# A nanobody against a DUF7718 domain-containing protein

The starting design is a nanobody that sits with its CDR3 loop across the strands of its target, a DUF7718 domain-containing protein. Its CDR2 lies by the strand near the target's C-terminus, and framework side chains meet a target loop. Every structure and effect described here is predicted, and none rests on a binding measurement.

Target sequence: MRITKERIWVHKNEVLDSIEVLEGNKIQFFSYTYKVLSEGSWVPLVRFDNWEIGPHFDKYDENGSLLEQKPCPKKSLKQVAGLVKEFRKNLLTMDISAL

Starting design: EVQLVESGGGVVQPGGSLRLSCAASGFTLSKDAMYWYRQAAGIERELIASIFIDGSTRYVDSVKGRFTISRDNSENTMYLQMNSLRAEDTGLYYCAKKDYDPGSNDVDEIAGSHVWGQGTLVTVSS

Predicted starting complex, target first:
């Protein structure tokens, strides 16, 4: 079992942090968290993961409280990075569950 | 202090029904995803049902159609209605929520940061 971590810069002061847990060649678990830098701290806004309950997304307020959590289709890191880069200003207000 | 207290377990015959309760304090239950797990003797806890913030639900195949998760926000309480109970449903039933920093990059924190109740025992026997 191997854990890989990666930080993707999607814009100045905006990152997508990736955690993948692999078993052989297969990703068993993943967590892709979009964060923005605010006042010296990385603030998580949206997280895509399949931890425990299968693929879903979480949205957070500025204090880290969960605003929304819904099931969604499984997404790869590349797909999530593309969504974040395309929709970064609207992610919190748009309906992510259809994407 | 965040606390979860399960109740409603007991002894029931196969085919019977039970309703479990999970009373929450120290947080607003409807503002978190909530989960039911069960643990049979000698095996790891198994996630069996979840209720998301928007009220949508997800079940594992072994309980789908027999168990229904719900909540009463005025009582800050979650429920598990268990129908058509089978011997293999015997075990300790726990309610849970996740309690970790959403910005965490620590796999062990993400995987193990549950708040658990003490559990309520369900025994299905003839």
């Amino acid at each position: 079992m191997r854990i890989t971590k990666e930080r993707i810069w999607v814009h100045k002061n905006e990152v997508l942090d990736s955690i993948e847990v692999l078993e052989g060649n297969k990703i068993q678990f993943f967590s892709y968290t979009y964060k923005v830098l605010s006042e010296g701290s990385w603030v998580p806004l949206v997280r895509f993961d399949n931890w425990e309950i299968g693929p879903h997304f979480d949205k957070y307020d500025e204090n880290g409280s969960l605003l929304e959590q819904k099931p969604c289709p499984k997404k790869s890191l590349k797909q999530v990075a593309g969504l974040v880069k395309e929709f970064r200003k609207n992610l919190l207000t748009m309906d992510i569950s259809a994407l | 202090e965040v606390q979860l207290v399960e109740s409603g377990g007991g002894v029931v015959q196969p085919g019977g029904s039970l309703r479990l309760s999970c009373a929450a304090s120290g947080f607003t239950l409807s503002k978190d995803a909530m989960y039911w797990y069960r643990q049979a003797a000698g095996i790891e806890r198994e996630l069996i049902a979840s209720i998301f913030i928007d009220g949508s639900t997800r079940y594992v195949d072994s309980v789908k159609g027999r168990f229904t998760i719900s909540r009463d926000n005025s009582e800050n309480t979650m429920y598990l209605q268990m129908n058509s109970l089978r011997a293999e449903d015997t075990g300790l039933y726990y309610c849970a929520k996740k309690d970790y920093d959403p910005g965490s990059n620590d796999v062990d924190e993400i995987a193990g940061s549950h708040v658990w109740g003490q559990g309520t025992l369900v025994t299905v026997s003839s």

Residues are numbered sequentially along each chain, not by an antibody scheme. Each step makes one or two swaps in the template, the best binder so far, and is judged against it.

## CDR3 and the target's strands

Step 1. How would you describe the impact of P102W on binding?

Result: Strongly negative, by prediction. In the template, CDR3's P102 nestles against target P44, Y60 and G64, and its backbone hydrogen-bonds to target R47. With tryptophan, the binder has no reliable placement. The large ring may not fit, or the loop may need proline's rigidity.

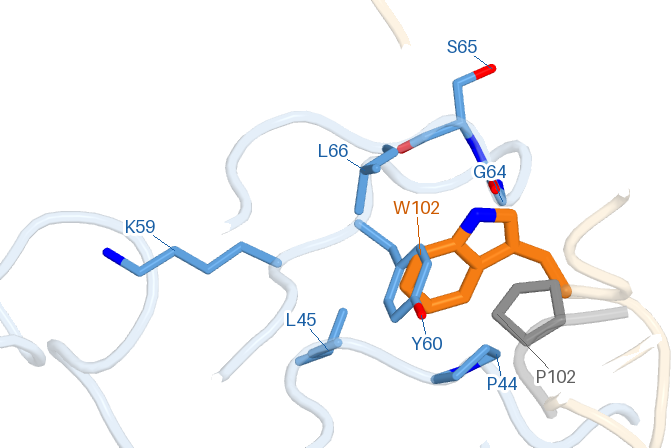
P102W overlaid on the template's pose near target P44, Y60 and G64, with the old side chain gray, the new one orange and target residues blue. Here and below, any dashes link polar atoms that lie close in one sampled model; a bond that most other predictions lack is treated as absent in the text.

Step 2. Is binding to the target diminished in the I110D variant?

Result: Yes, predicted binding is greatly diminished. I110 in CDR3 rests against target W51, while the variant finds no dependable pose. Aspartate is short, charged and costly to strip of water, which probably makes it a poor partner for that aromatic ring.

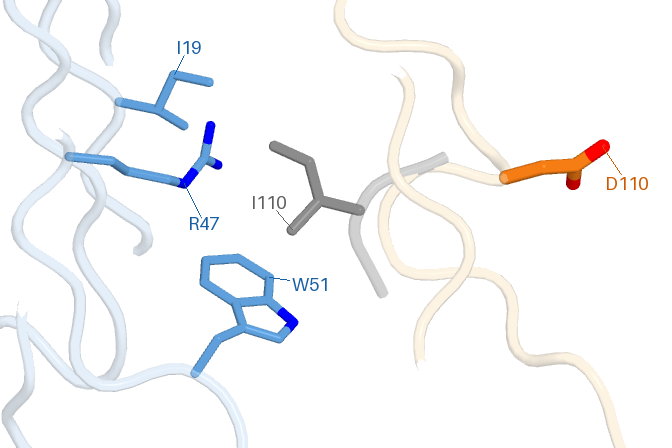
I110D overlaid on the template's pose, with target I19, R47 and W51.

Step 3. Might the variant with S50F and N105L be expected to bind more poorly?

Result: No; binding should be similar, and the template stays. In CDR2, F50 leans on target I53, which serine only grazes. In CDR3, L105 keeps the backbone hydrogen bond to target K5 but trades asparagine's hydrogen bond to target K35 for packing against target D17 and I19. Binder F52 also gains contact with target H56, while binder P102 loses target G64. These gains and losses may cancel.

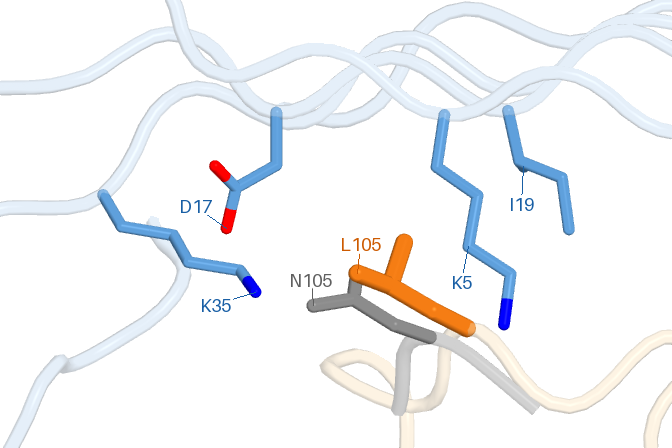
N105L beside target K5, D17, I19 and K35.

Step 4. Would G103W strengthen how the binder grips the target?

Result: No, it is predicted to weaken the grip. The backbone of CDR3's G103 hydrogen-bonds to target K35, and the variant's position is uncertain. Glycine allows backbone angles that other residues resist, so tryptophan may distort this turn.

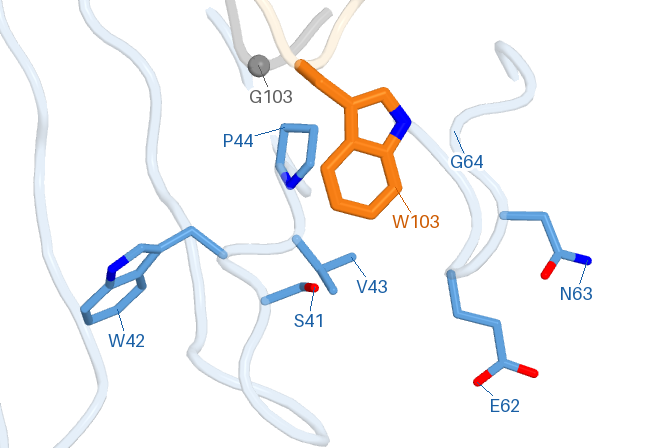
G103W near target W42, P44, E62 and G64.

## CDR2 and CDR3 around the target's W51–I53 loop

Step 5. What impact do D54L and N105V together have on binding?

Result: A negative one, according to the prediction. CDR2's D54 lies against target K70, and binder N105 hydrogen-bonds to target K5 and K35. The variant cannot be placed with confidence. Losing polar side chains near lysines could be costly, but neither swap can be blamed alone.

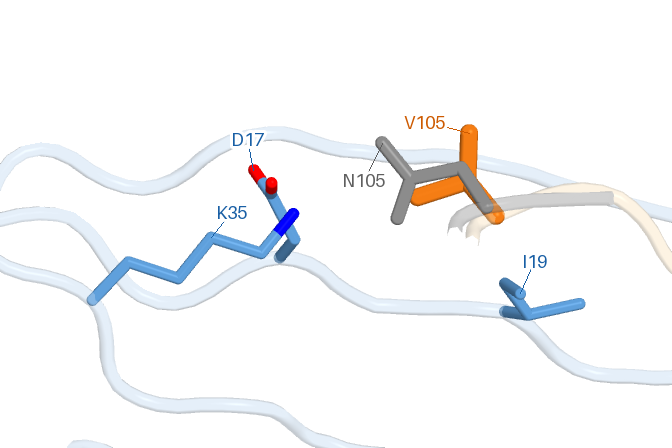
N105V beside target D17, I19 and K35.

Step 6. Is binding diminished in the R58K variant?

Result: Yes, computed binding is diminished. CDR2's R58 hydrogen-bonds to the backbone of target I53 and lies against that residue and target P71. Lysine keeps the charge yet yields no trustworthy pose, suggesting that arginine's reach and flat, hydrogen-bonding tip matter.

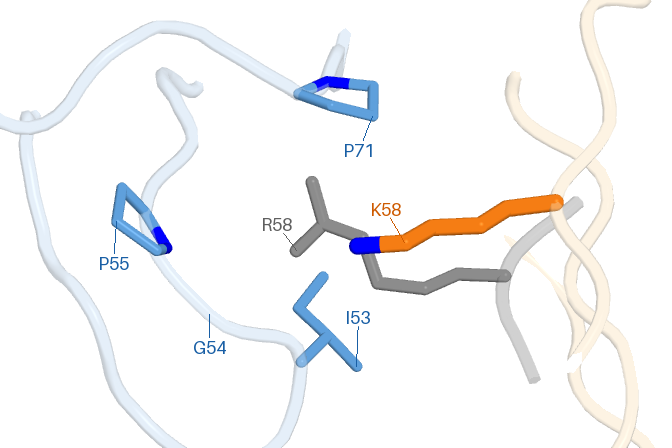
R58K near target I53, G54, P55 and P71.

Step 7. Might the P102E variant be expected to bind the target more poorly?

Result: Yes, much poorer binding is expected. No clear arrangement replaces proline's fit against target P44, Y60 and G64. Glutamate probably loosens the loop while bringing charge to a largely nonpolar patch.

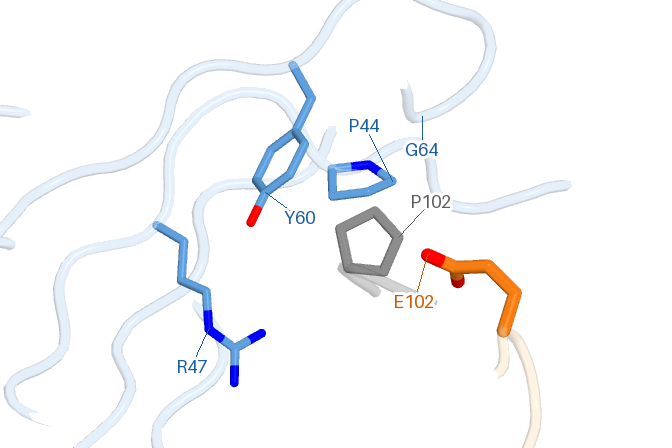
P102E overlaid on the template's pose, with target P44, R47, Y60 and G64.

Step 8. Would K98D with S104T strengthen the binder's grip?

Result: No, the modelled grip is far weaker. In CDR3, K98 forms a salt bridge with target E52, whereas S104 only brushes target I19 and R47. The variant's pose is unresolved. Turning attraction to E52 into repulsion is the likelier cause, though the swaps are not tested separately.

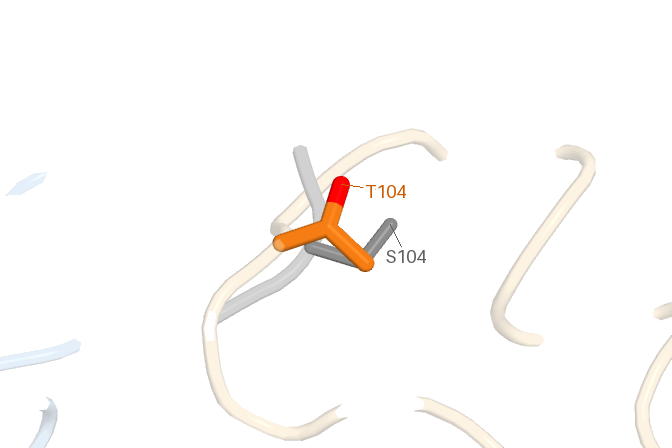
S104T, with no target residue close enough to be drawn.

Step 9. How would you describe the impact of I53V with D106T?

Result: Strongly negative, the prediction says. The binder's I53, in CDR2, touches target L66, and its D106, in CDR3, skims target I19. The variant has no convincing placement, and these modest contacts do not explain so large a drop.

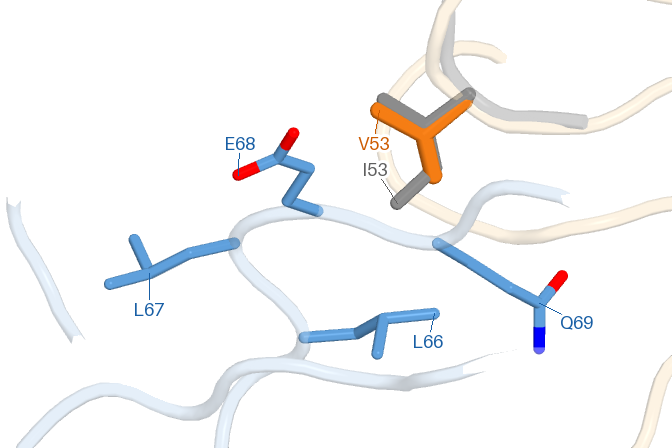
Binder swap I53V overlaid on the template's pose, with target L66, L67, E68 and Q69.

Step 10. Is binding diminished when D54E is paired with I110E?

Result: Yes, it is predicted to fall sharply. Binder D54 meets target K70 and binder I110 meets target W51, but neither glutamate can be reliably located. D54E keeps its charge, while I110E again replaces a hydrophobic contact with an acid. The parallel with step 2 makes I110E the stronger suspect.

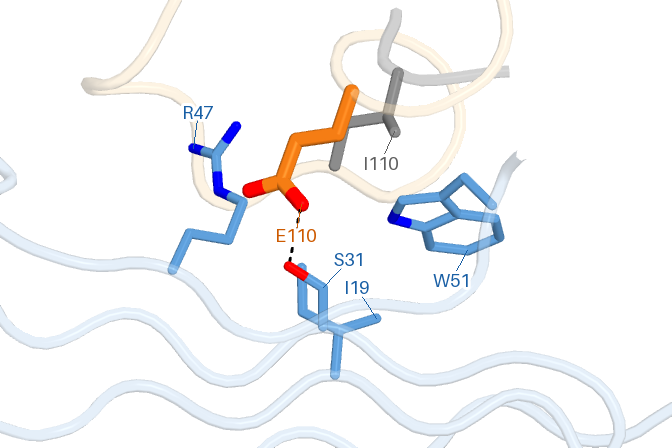
I110E near target I19, S31, R47 and W51.

Step 11. Might S56H with K98E be expected to bind more poorly?

Result: Yes, far poorer binding is expected. CDR2's S56 has no consistent target contact, while binder K98 pairs with target E52. No credible pose emerges. As in step 8, an acid at 98 plausibly repels E52, although the histidine may contribute.

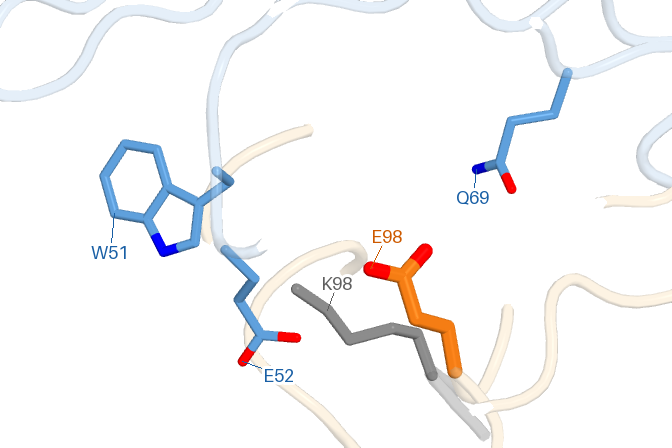
K98E overlaid on the template's pose, with target W51, E52 and Q69.

Step 12. Would I53Y with P102Y tighten the binder's hold?

Result: No, the predicted hold is much weaker. Tyrosines replace the binder's isoleucine against target L66 and its proline against target P44, Y60 and G64, leaving the pose in doubt. Either ring could crowd the interface, and steps 1 and 7 suggest that losing the proline could be enough.

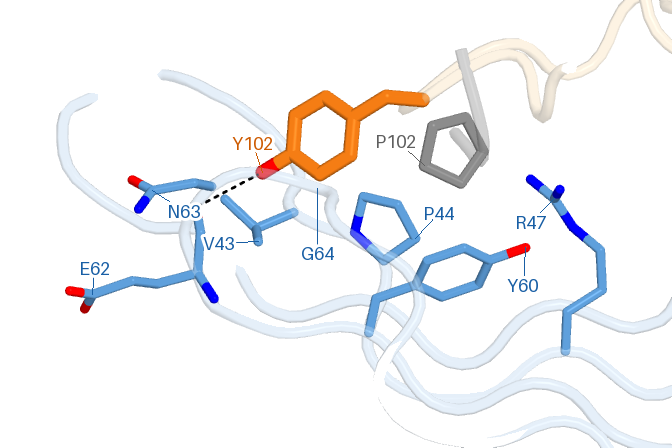
P102Y near target P44, R47, Y60 and G64.

Step 13. What is the impact of K98N with N105Y on binding?

Result: Negative, as modelled. Asparagine at 98 cannot form the salt bridge to target E52, and tyrosine at 105 replaces a hydrogen-bond partner of target K35. The new contacts are uncertain. The drop is smaller than with an acid at 98, which fits losing attraction without adding repulsion, but the accompanying swaps differ.

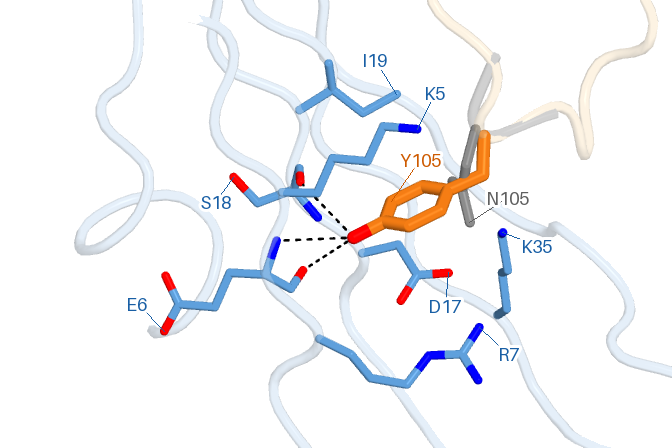
N105Y near target K5, R7, D17, I19 and K35.

## The target's N-terminal and C-terminal strands

Step 14. Is binding to the target diminished in the F52R variant?

Result: Yes, it is expected to be diminished. CDR2's F52 lies against target I53, Q69, K70 and P71, and the arginine variant settles into no clear pose. It probably misses the ring's packing, and its positive charge may sit badly near target K70.

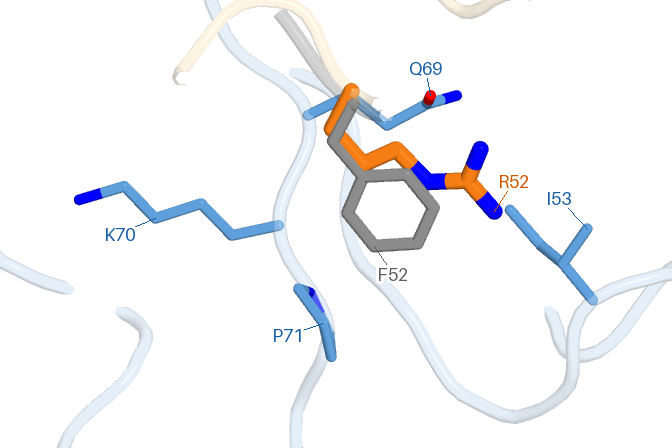
F52R overlaid on the template's pose, with target I53, Q69, K70 and P71.

Step 15. Might the N105M variant be expected to bind the target more poorly?

Result: No; it is predicted to bind better, and it becomes the template. M105 keeps the backbone hydrogen bond to target K5, gives up the one to target K35, and lies along target K5, D17 and I19. Flexible methionine may adapt well to this surface. Leucine makes similar contacts alongside S50F without a gain, however, so packing may not be the whole reason.

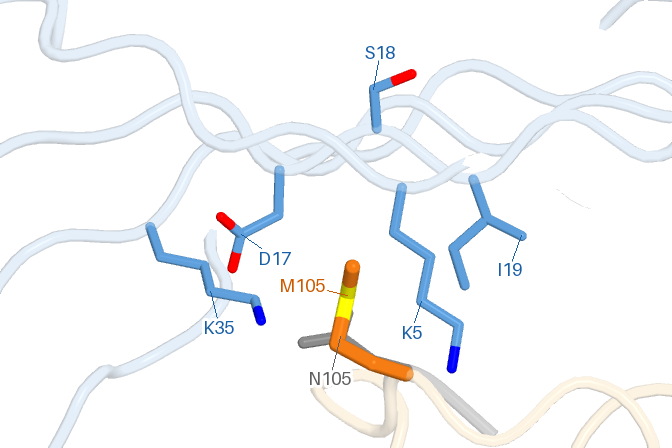
N105M beside target K5, D17, I19 and K35.

Step 16. Would P102T strengthen the grip of this template?

Result: No, the computed grip is far weaker. Threonine gives no dependable pose in place of proline's fit against target P44, Y60 and G64. Since even a small replacement fares badly, proline's ring and its restraint on the backbone probably matter more than size alone.

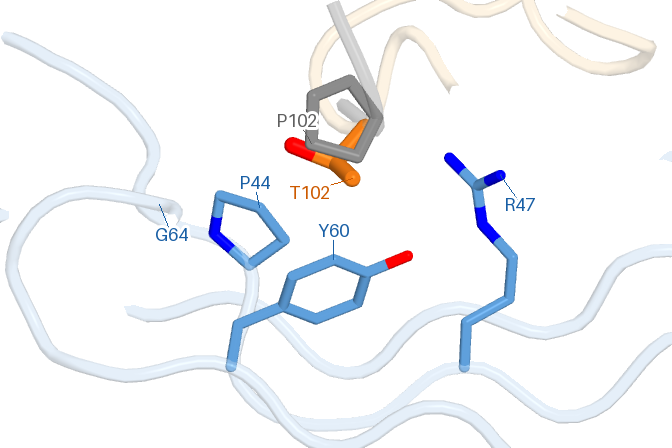
P102T near target P44, R47, Y60 and G64.

Step 17. How would you describe the impact of I53V with A111L?

Result: Positive, by prediction, and both swaps join M105 in the template. Binder V53 still touches target L66, adds a backbone-to-backbone hydrogen bond with it, and reaches target L67. In CDR3, L111 presses against target W51, which alanine hardly reaches in the preceding template.

Elsewhere, binder R58 gains packing on target I53, and binder D54 meets target L67 but nears the like-charged target E68. Binder Y100 loses its hydrogen bond and packing with target R47, and binder V107 leaves target W51.

Shorter valine may let CDR2 approach the strand while leucine fills a gap. Neither earns the credit alone, especially as I53V is also part of the much poorer pair in step 9.

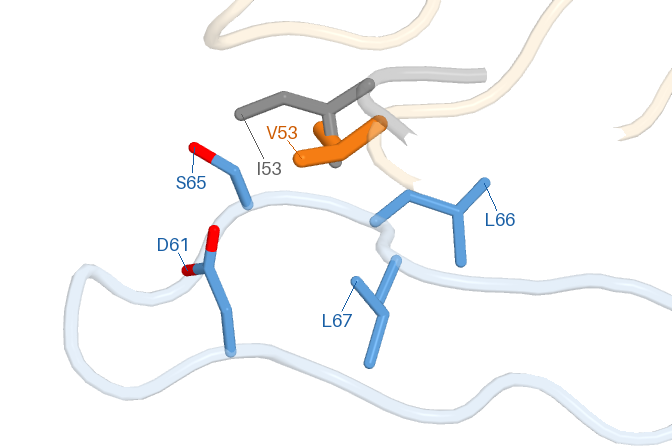
Binder swap I53V near target D61, S65, L66 and L67.

Step 18. Is binding diminished in the M105T variant?

Result: No; predicted binding is enhanced, and T105 enters the template. Threonine keeps the backbone hydrogen bond to target K5 but drops methionine's packing on target K5, D17 and I19. Meanwhile, binder Y100 gains a hydrogen bond to target Y60, and binder V107 settles against target I19. The contacts at 105 do not explain the gain, which may come from a better seating of CDR3.

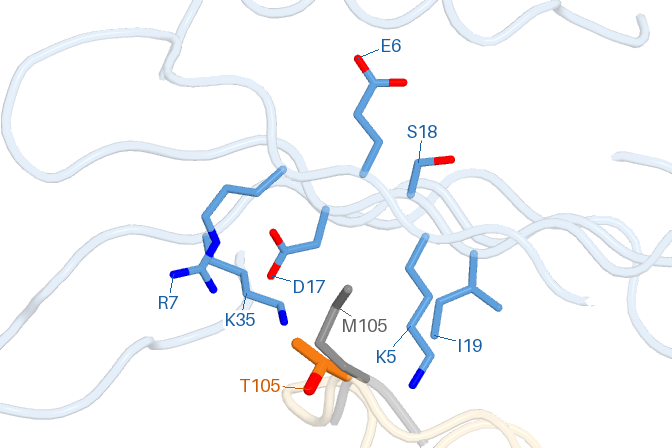
M105T beside target K5, D17, I19 and K35.

## The whole interface

The best design overall carries I53V, N105T and A111L. It is predicted to bind far better than the start, with moderate confidence in its modelled interface.

Final design: EVQLVESGGGVVQPGGSLRLSCAASGFTLSKDAMYWYRQAAGIERELIASIFVDGSTRYVDSVKGRFTISRDNSENTMYLQMNSLRAEDTGLYYCAKKDYDPGSTDVDEILGSHVWGQGTLVTVSS

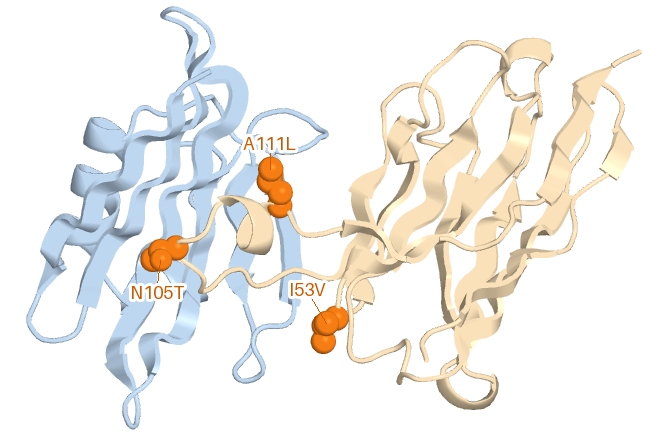
The final complex, with the target pale blue, the binder pale orange and the side chains that differ from the start as orange spheres.

What does this target want from a binder?

In CDR3, the predictions favor a positive K98 opposite target E52, proline at 102 against target P44 and Y60, and glycine at 103 with its backbone bonded to target K35. Hydrophobic side chains at 107, 110 and 111 together cover target I19, F29 and W51. Position 105 holds target K5 through its backbone and accepts several side chains, with threonine favored over methionine, and methionine over asparagine.

In CDR2, they favor an aromatic F52, arginine over lysine at 58, and valine at 53 when paired with L111. That design lays CDR2's backbone along target L66 and L67. From the framework, Y37 hydrogen-bonds to target E52 and L47 rests against target I53.

The predictions argue against replacing binder P102, putting a bulky residue at 103 or arginine at 52, and placing an acid at 110. Removing the positive charge at 98 also looks best avoided, though that evidence comes only from paired swaps.